The target is the ribosomal silencing factor RsfS from Staphylococcus.

Target sequence: MQVEQILDIAIKAVESKKAEEVISLNLEGIHDMADYFVICHGSNELQVQAIGRAVKEAADKEGINVSVFEGLNEARWILLDLSGVIVHIFHKDERGYYNIEKLYRDAPMKTYEEAY

Starting minibinder sequence: MELKEFSERQKKALEKAIKRFEEKNKDPEVKEFLKLFIDYLAVSFPNNPILFLILVIIIIDNIEKIEEVNENLVKDAEKFLKEKKKQ

Structure prediction before any mutation:
Amino acid sequence: MQVEQILDIAIKAVESKKAEEVISLNLEGIHDMADYFVICHGSNELQVQAIGRAVKEAADKEGINVSVFEGLNEARWILLDLSGVIVHIFHKDERGYYNIEKLYRDAPMKTYEEAY
Amino acid sequence: MELKEFSERQKKALEKAIKRFEEKNKDPEVKEFLKLFIDYLAVSFPNNPILFLILVIIIIDNIEKIEEVNENLVKDAEKFLKEKKKQ
């Protein structure tokens, strides 16, 4: 499965639980840690957990190896590594504190408008 | 904690981040700041070692930007150091 297909699966999964301010950063050729970051947030802990579970379930359904799934219980910053697509799911109050997207402002960024 | 629990890609990314940092930053004060910052981050993620590692890589790769971009994170790390020295 190609990384762009994995990215699409991750984006659709976070959108399925109404994740907010969904973006992707293309890190290919910039950093070795990942091919893409997906960054989004939820408005409360239950939504953050629901988004995290939706990503894990979508990856399992598609046979994507999930090498990392951390932070689910705390629901402040959930991290999933989908074979080089790293998904960051923040609680809304934590996202600006770490400000990852601004640290990588030189990477190509795509924003995803939520339906409705 | 042993790095054996981390993926080969994560280990390689950390090694490259450290090498890049050392090539760009010869100032002992910057190195000391980074070490203290990492100590603060370790306390923040006691149960999530890969999340901690990913954040460490991000910080090292962007060390020149974090004072501007992550002002409150830097302030909290400095506050943590102050409290640690009192103990």
């Amino acid at each position: 499965m190609q990384v762009e297909q994995i990215l699409d699966i991750a984006i659709k999964a976070v959108e399925s639980k109404k994740a907010e301010e969904v973006i992707s950063l293309n890190l290919e050729g910039i950093h070795d840690m990942a091919d893409y970051f997906v960054i989004c947030h939820g408005s409360n802990e239950l939504q953050v957990q629901a988004i995290g579970r939706a990503v894990k379930e979508a990856a399992d359904k598609e046979g994507i190896n999930v090498s990392v799934f951390e932070g689910l219980n705390e629901a402040r910053w959930i991290l999933l590594d989908l074979s080089g697509v790293i998904v960051h799911i923040f609680h809304k109050d934590e996202r600006g504190y770490y400000n990852i997207e601004k640290l990588y402002r030189d990477a190509p960024m795509k924003t995803y408008e939520e339906a409705y | 904690m042993e790095l054996k629990e981390f993926s080969e890609r994560q280990k390689k990314a950390l090694e490259k981040a450290i090498k890049r940092f050392e090539e760009k930053n010869k100032d002992p004060e910057v190195k000391e700041f980074l070490k203290l910052f990492i100590d603060y981050l370790a306390v923040s993620f006691p149960n999530n070692p890969i999340l901690f590692l990913i954040l460490v890589i991000i910080i090292i790769d962007n060390i020149e930007k974090i004072e501007e971009v992550n002002e409150n994170l830097v302030k909290d790390a400095e506050k943590f150091l102050k409290e640690k020295k009192k103990q």

The structures and binding outcomes described here are all predictions, with no affinity measurements behind them.

The first round makes the replacement L73F in the binder's fourth helix, and it is expected to hurt. Leu73 rests against target Tyr97. The phenylalanine keeps that contact and also reaches target Tyr98, but elsewhere binder Asn48 loses its hydrogen bond to target Glu74. The larger ring may shift how the binder sits, though the local contacts show no obvious fault. The starting design remains the baseline.

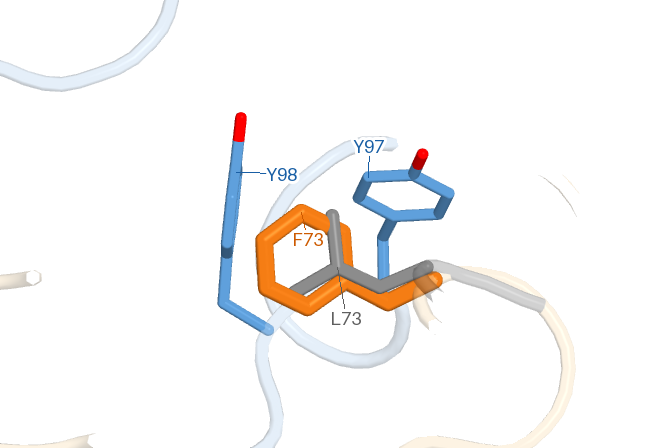
L73F beside target Tyr97 and Tyr98, with the old side chain in gray, the new one in orange and target residues in blue. Throughout, dashed lines are the polar contacts of just the one model drawn; the description keeps to bonds found in a majority of the models.

Round two tries I58D in the third helix, and predicted binding is about unchanged. Ile58 lies against a hydrophobic group of target residues, Phe37, Ile100 and Tyr104. Aspartate gives up Ile100 but hydrogen bonds to target His31 and Tyr104, while several contacts elsewhere rearrange. The polar bonds may offset the lost hydrophobic surface in this setting. The replacement is not kept.

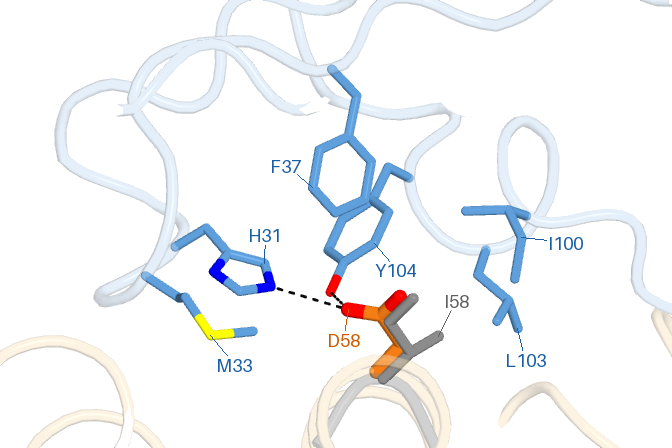
I58D among target His31, Met33, Phe37, Ile100, Leu103 and Tyr104.

Round three pairs A13L in the first helix with L55F in the third, for a predicted gain. Leu13 touches target Asp32 and Met33, as the alanine does. Phe55 keeps the leucine's contacts with target Trp77 and Tyr98 and extends to Ile100. Meanwhile, binder Arg9 loses its packing against target Met33 and Ala34 and its salt bridge to Asp35. An aromatic ring plausibly suits the aromatic patch, and leucine offers more surface than alanine, but the two effects cannot be separated. Both replacements enter the baseline.

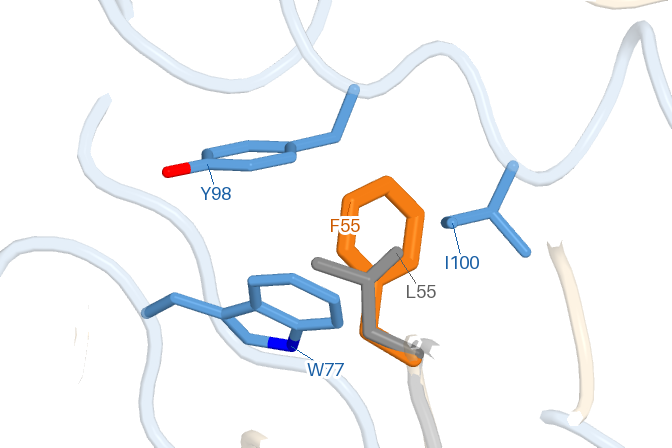
L55F with target Trp77, Tyr98 and Ile100.

Round four combines I58V and L73E, and the predicted loss is large. In the baseline, Ile58 meets target Met33, Phe37, Ile100 and Tyr104, and Leu73 meets target Tyr97. The variant cannot be placed reliably on the target, so there are no new contacts to read. Shrinking one hydrophobic side chain while charging another could weaken two patches at once, but either might dominate. Both are dropped.

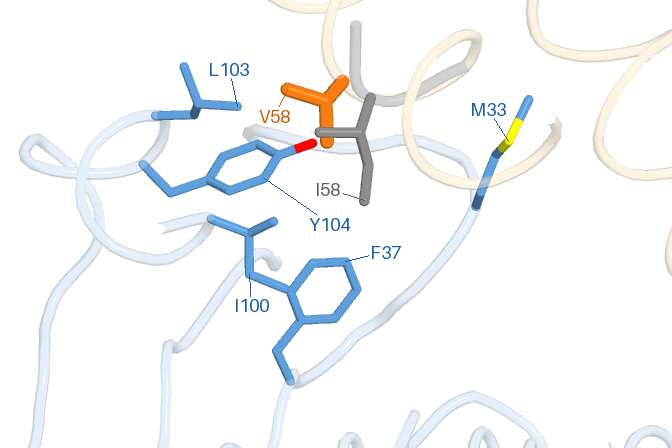
I58V with target Met33, Phe37, Ile100, Leu103 and Tyr104.

In round five, R9K in the first helix makes little difference to the prediction. Arg9 at this stage hydrogen bonds to the backbone of target Met33 and forms a salt bridge with target Asp81. Lysine retains the charge but finds no lasting partner, which suggests that these interactions contribute little overall. The baseline keeps arginine.

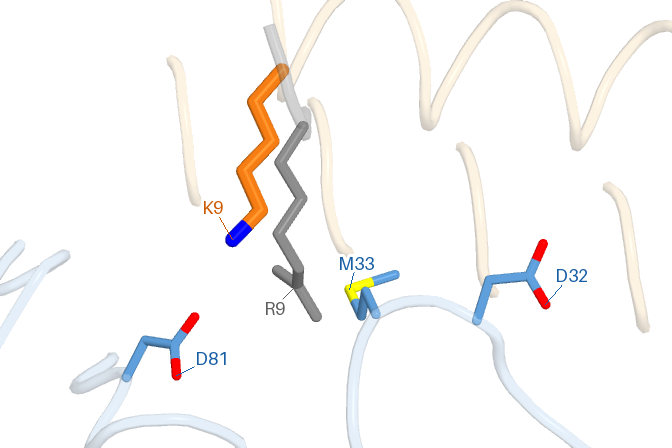
R9K near target Asp32, Met33 and Asp81.

Round six reverses a charge on the same helix with K16D, and the predicted effect is neutral. The salt bridge from Lys16 to target Asp32 gives way to two neighboring carboxylates. That looks unfavorable, but water may screen the pair well enough that neither attraction nor repulsion matters much. Lys16 stays.

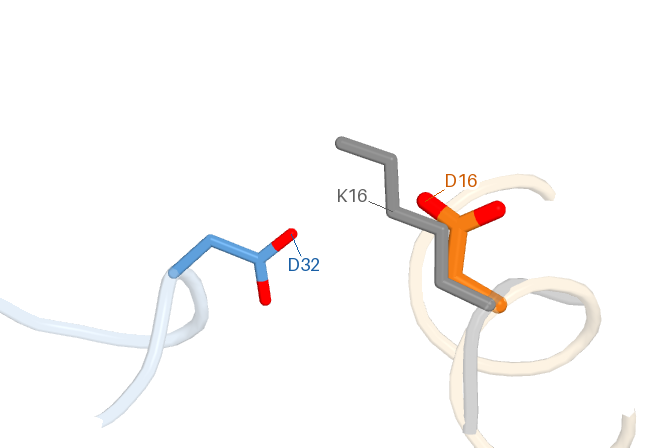
K16D next to target Asp32.

Round seven places I50S near the start of the third helix, where it is expected to help. Ile50 contacts target Val68 and Glu70, and its backbone hydrogen bonds to that glutamate. Serine preserves all this and adds a hydrogen bond from its hydroxyl to Glu70. Binder Pro49 now also meets Glu70, and binder Ile54 picks up target Phe37 and Ile86, although Phe55 slips away from target Ile100. A small hydrogen bond donor probably suits the carboxylate better than a branched hydrocarbon does, and may let the helix settle closer. Ser50 joins the baseline.

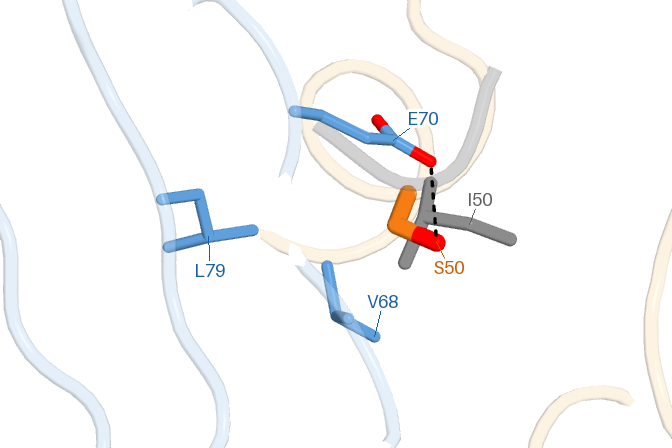
I50S with target Val68, Glu70 and Leu79.

Round eight introduces I58M and D76M together, and they are expected to hurt badly. Met58 retains target Phe37, Ile100 and Tyr104 and adds Met33, while binder Phe55 regains Ile100. On the fourth helix, Met76 still touches target Tyr97 but cannot make the aspartate's hydrogen bond to it. The cost could come from that missing bond, from fitting a longer, more flexible chain at 58, or from both. Neither replacement is carried forward.

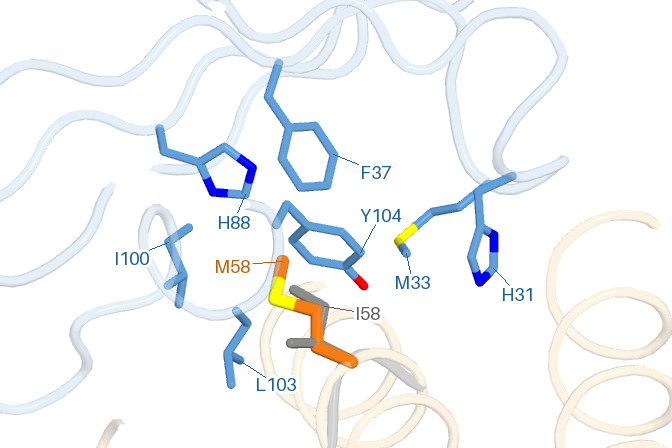
I58M surrounded by target residues including Met33, Phe37, Ile100 and Tyr104.

Round nine, L51E in the third helix, gives a predicted loss. Leu51 sits against target Trp77 and Leu79, with its backbone bonded to target Glu70. Glutamate maintains these contacts but brings a negative charge close to Glu70. Binder Asn48 also loses its bond to target Glu74, and binder Ile54 its contact with target Phe37. Repulsion and the cost of holding a charge against a nonpolar surface are the likely reasons. The baseline is unchanged.

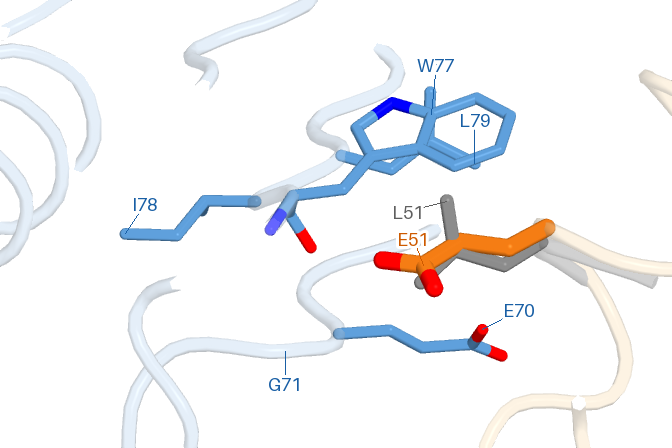
L51E with target Glu70, Gly71, Trp77, Ile78 and Leu79.

With N72K in round ten, predicted binding holds about level. Asparagine and lysine both lean on target Tyr97 from the fourth helix, so this contact seems to depend little on the polar end of the side chain. Asn72 is retained.

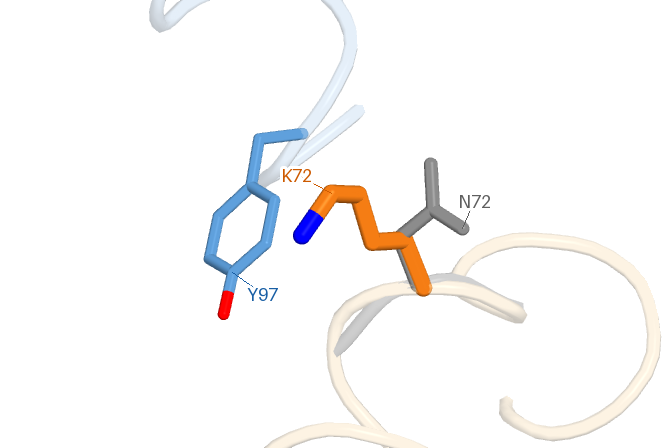
N72K beside target Tyr97.

Round eleven changes the next residue with L73Q, which is expected to hurt. Glutamine keeps the leucine's contact with target Tyr97 and adds Tyr98, just as phenylalanine does in round one. An amide may be a poorer partner than leucine for these rings, though the contacts alone do not explain the loss. Leu73 stays.

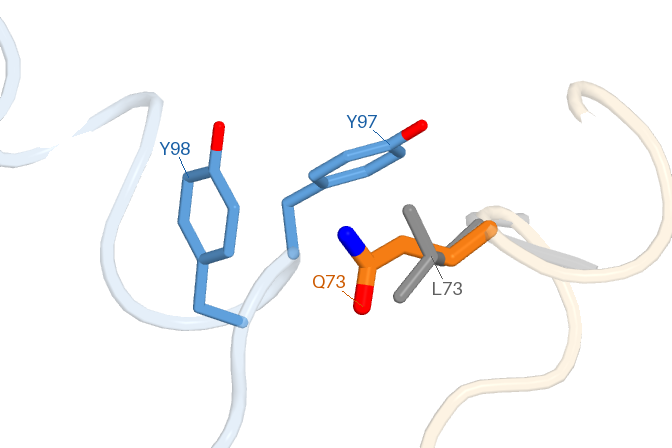
L73Q with target Tyr97 and Tyr98.

Round twelve joins R20H in the first helix to K65Y in the third, and the result is a predicted loss. Arg20 forms a salt bridge with target Asp32, whereas histidine has no persistent contact. Lys65 lies along target Leu103 and hydrogen bonds to its backbone, and tyrosine trades both interactions for contact with target Arg105. Elsewhere, binder Asp61 gains a bond to target Tyr104, and binder Arg9 loses its bond to target Met33. Since another salt bridge to Asp32 appears dispensable in round six, the lost hold on Leu103 is a reasonable suspect, but neither replacement is tested alone. Both are set aside.

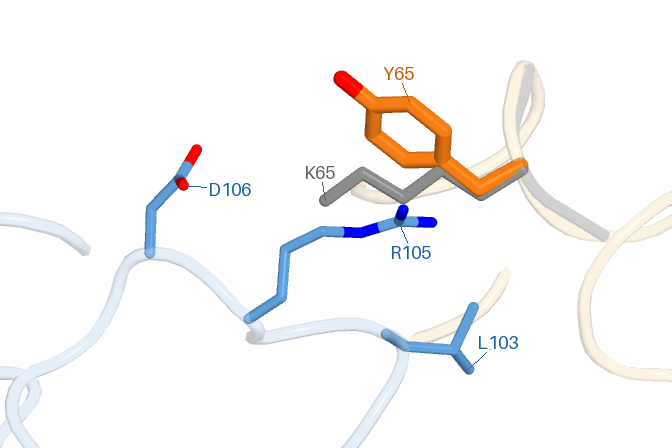
K65Y near target Leu103, Arg105 and Asp106.

Round thirteen tries I58D on the current baseline, and here it is expected to hurt. Aspartate again hydrogen bonds to target His31 and Tyr104, but now loses Phe37 as well as Ile100. The bonds from binder Arg9 to target Met33 and from binder Asn62 to target Tyr104 also disappear, although Phe55 reaches target Ile100. The exchange that breaks even in round two apparently costs more once Leu13, Ser50 and Phe55 are present. Ile58 remains.

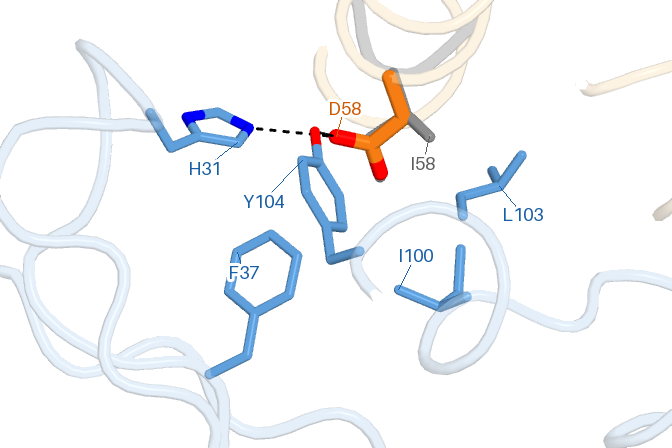
I58D with target His31, Phe37, Ile100, Leu103 and Tyr104.

Round fourteen puts N48H in the loop before the third helix, with no appreciable predicted change. Asn48 touches target Glu70 and hydrogen bonds to target Glu74 and the backbone of Gly71. Histidine loses the Gly71 bond but keeps the other interactions and lies against Glu74, while binder Pro49 parts from Glu70. It looks like an even trade, and the baseline keeps asparagine.

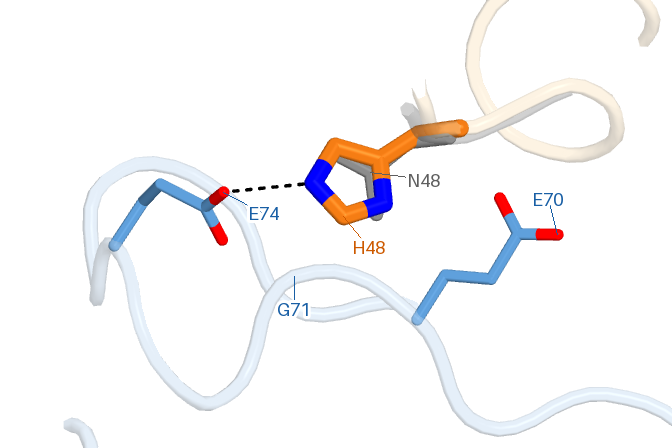
N48H with target Glu70, Gly71 and Glu74.

In round fifteen, N48R brings a predicted loss. Arginine forms a salt bridge with target Glu70, touches Gly71 and bonds to the backbones of Glu70 and Trp77, abandoning the asparagine's bonds to Gly71 and Glu74. Binder Pro49 loses target Glu70, and binder Ile54 loses target Phe37 and Ile86. Accommodating the long side chain may lift the helix from its hydrophobic seat, a cost that histidine seems to avoid. Asn48 stays.

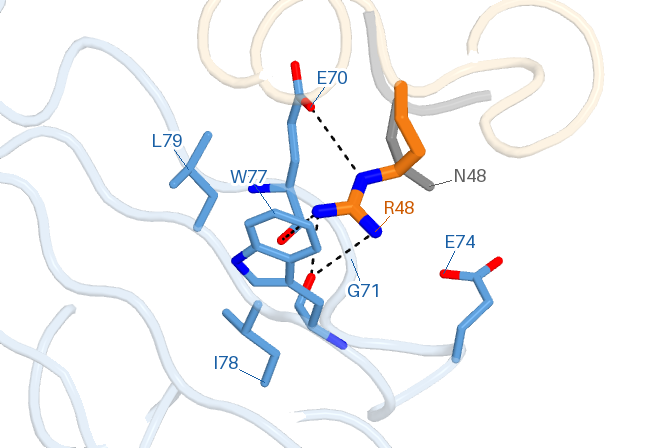
N48R among target residues including Glu70, Gly71, Glu74 and Trp77.

Round sixteen makes the replacement L51I, a predicted gain. Isoleucine preserves the backbone bond to target Glu70 and the contacts with target Trp77 and Leu79, and now rests against Glu70 too. Branching closer to the backbone probably fills this corner more snugly, without the charge that glutamate brings. Ile51 becomes part of the baseline.

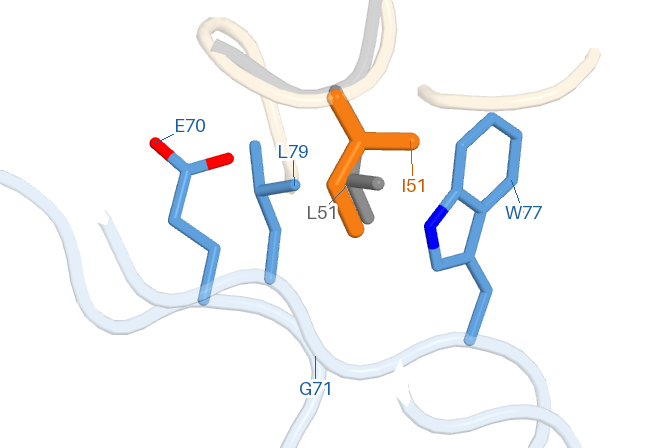
L51I with target Glu70, Gly71, Trp77 and Leu79.

Round seventeen tests I51G, which is expected to hurt a great deal. Glycine only grazes target Glu70, Trp77 and Leu79, and the backbone bond to Glu70 is gone. Its neighbors rearrange too: binder Asn48 loses its bonds to target Gly71 and Glu74, and Ser50 no longer lies against target Glu70. New contacts from binder Asn47, Asn48 and Phe55 evidently do not compensate. The side chain at 51 seems both to cover the hydrophobic patch and to steady the start of the helix, which glycine would tend to loosen. Ile51 is retained.

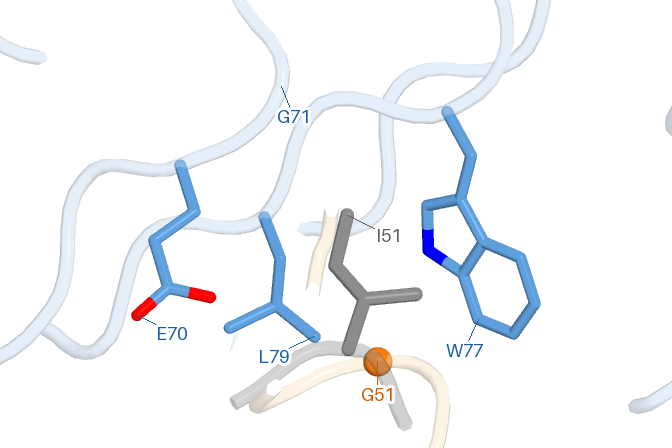
I51G with target Glu70, Gly71, Trp77 and Leu79.

Round eighteen applies L73F to the current baseline, and predicted binding is essentially the same. Phenylalanine now touches only target Tyr97, as leucine does, and binder Asn48 keeps the bond to target Glu74 that it loses in round one. The ring's effect therefore appears to depend on the rest of the interface. Leu73 stays.

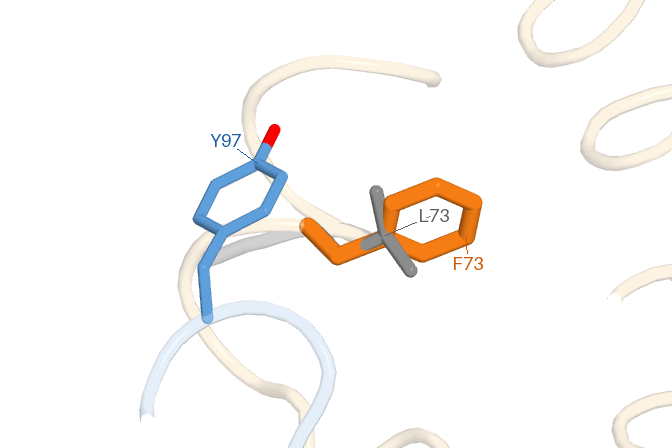
L73F beside target Tyr97.

The best design is the baseline from round sixteen, carrying A13L, I50S, L51I and L55F. It shows a large predicted gain over the start, and its interface is modelled with confidence.

Final sequence: MELKEFSERQKKLLEKAIKRFEEKNKDPEVKEFLKLFIDYLAVSFPNNPSIFLIFVIIIIDNIEKIEEVNENLVKDAEKFLKEKKKQ

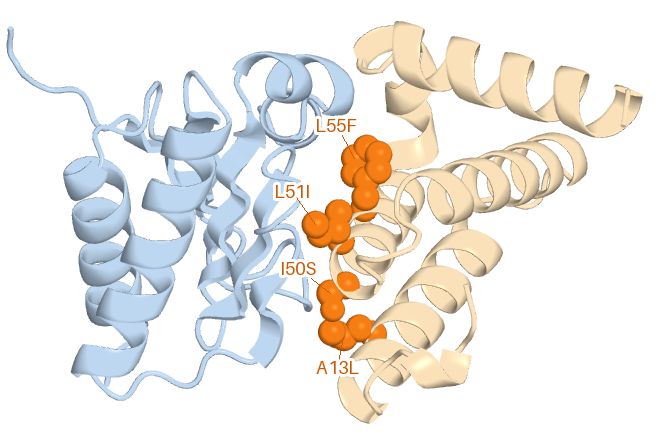
The whole final complex, with the target in pale blue, the binder in pale orange and the side chains that differ from the start as orange spheres.

The predictions favor a binder whose third helix lays a hydrophobic face across RsfS. Binder Ile51 covers target Trp77 and Leu79, Ile54 meets target Met33, Phe37, Leu79 and Ile86, and Ile58 sits against target Phe37, Ile100 and Tyr104. Phe55, against target Trp77 and Tyr98, and Leu13, against target Asp32 and Met33, are favored as a pair. Around target Glu70 and Glu74, the preference is for compact hydrogen bond donors: serine at binder position 50 and asparagine or histidine at 48. Farther along, the best model keeps binder Lys65 on target Leu103, and binder Leu73 and Asp76 on target Tyr97. Binder positions 9, 16 and 72 tolerate the replacements tried.

The predictions argue against glycine or glutamate at binder position 51, aspartate at 58, arginine at 48 and glutamine at 73, where phenylalanine also offers no gain. They likewise disfavor the pairs I58V with L73E, I58M with D76M, and R20H with K65Y. Overall, they favor close hydrophobic fit with well-placed hydrogen bonds beside it, and give little reward for an extra contact or salt bridge that disturbs that fit.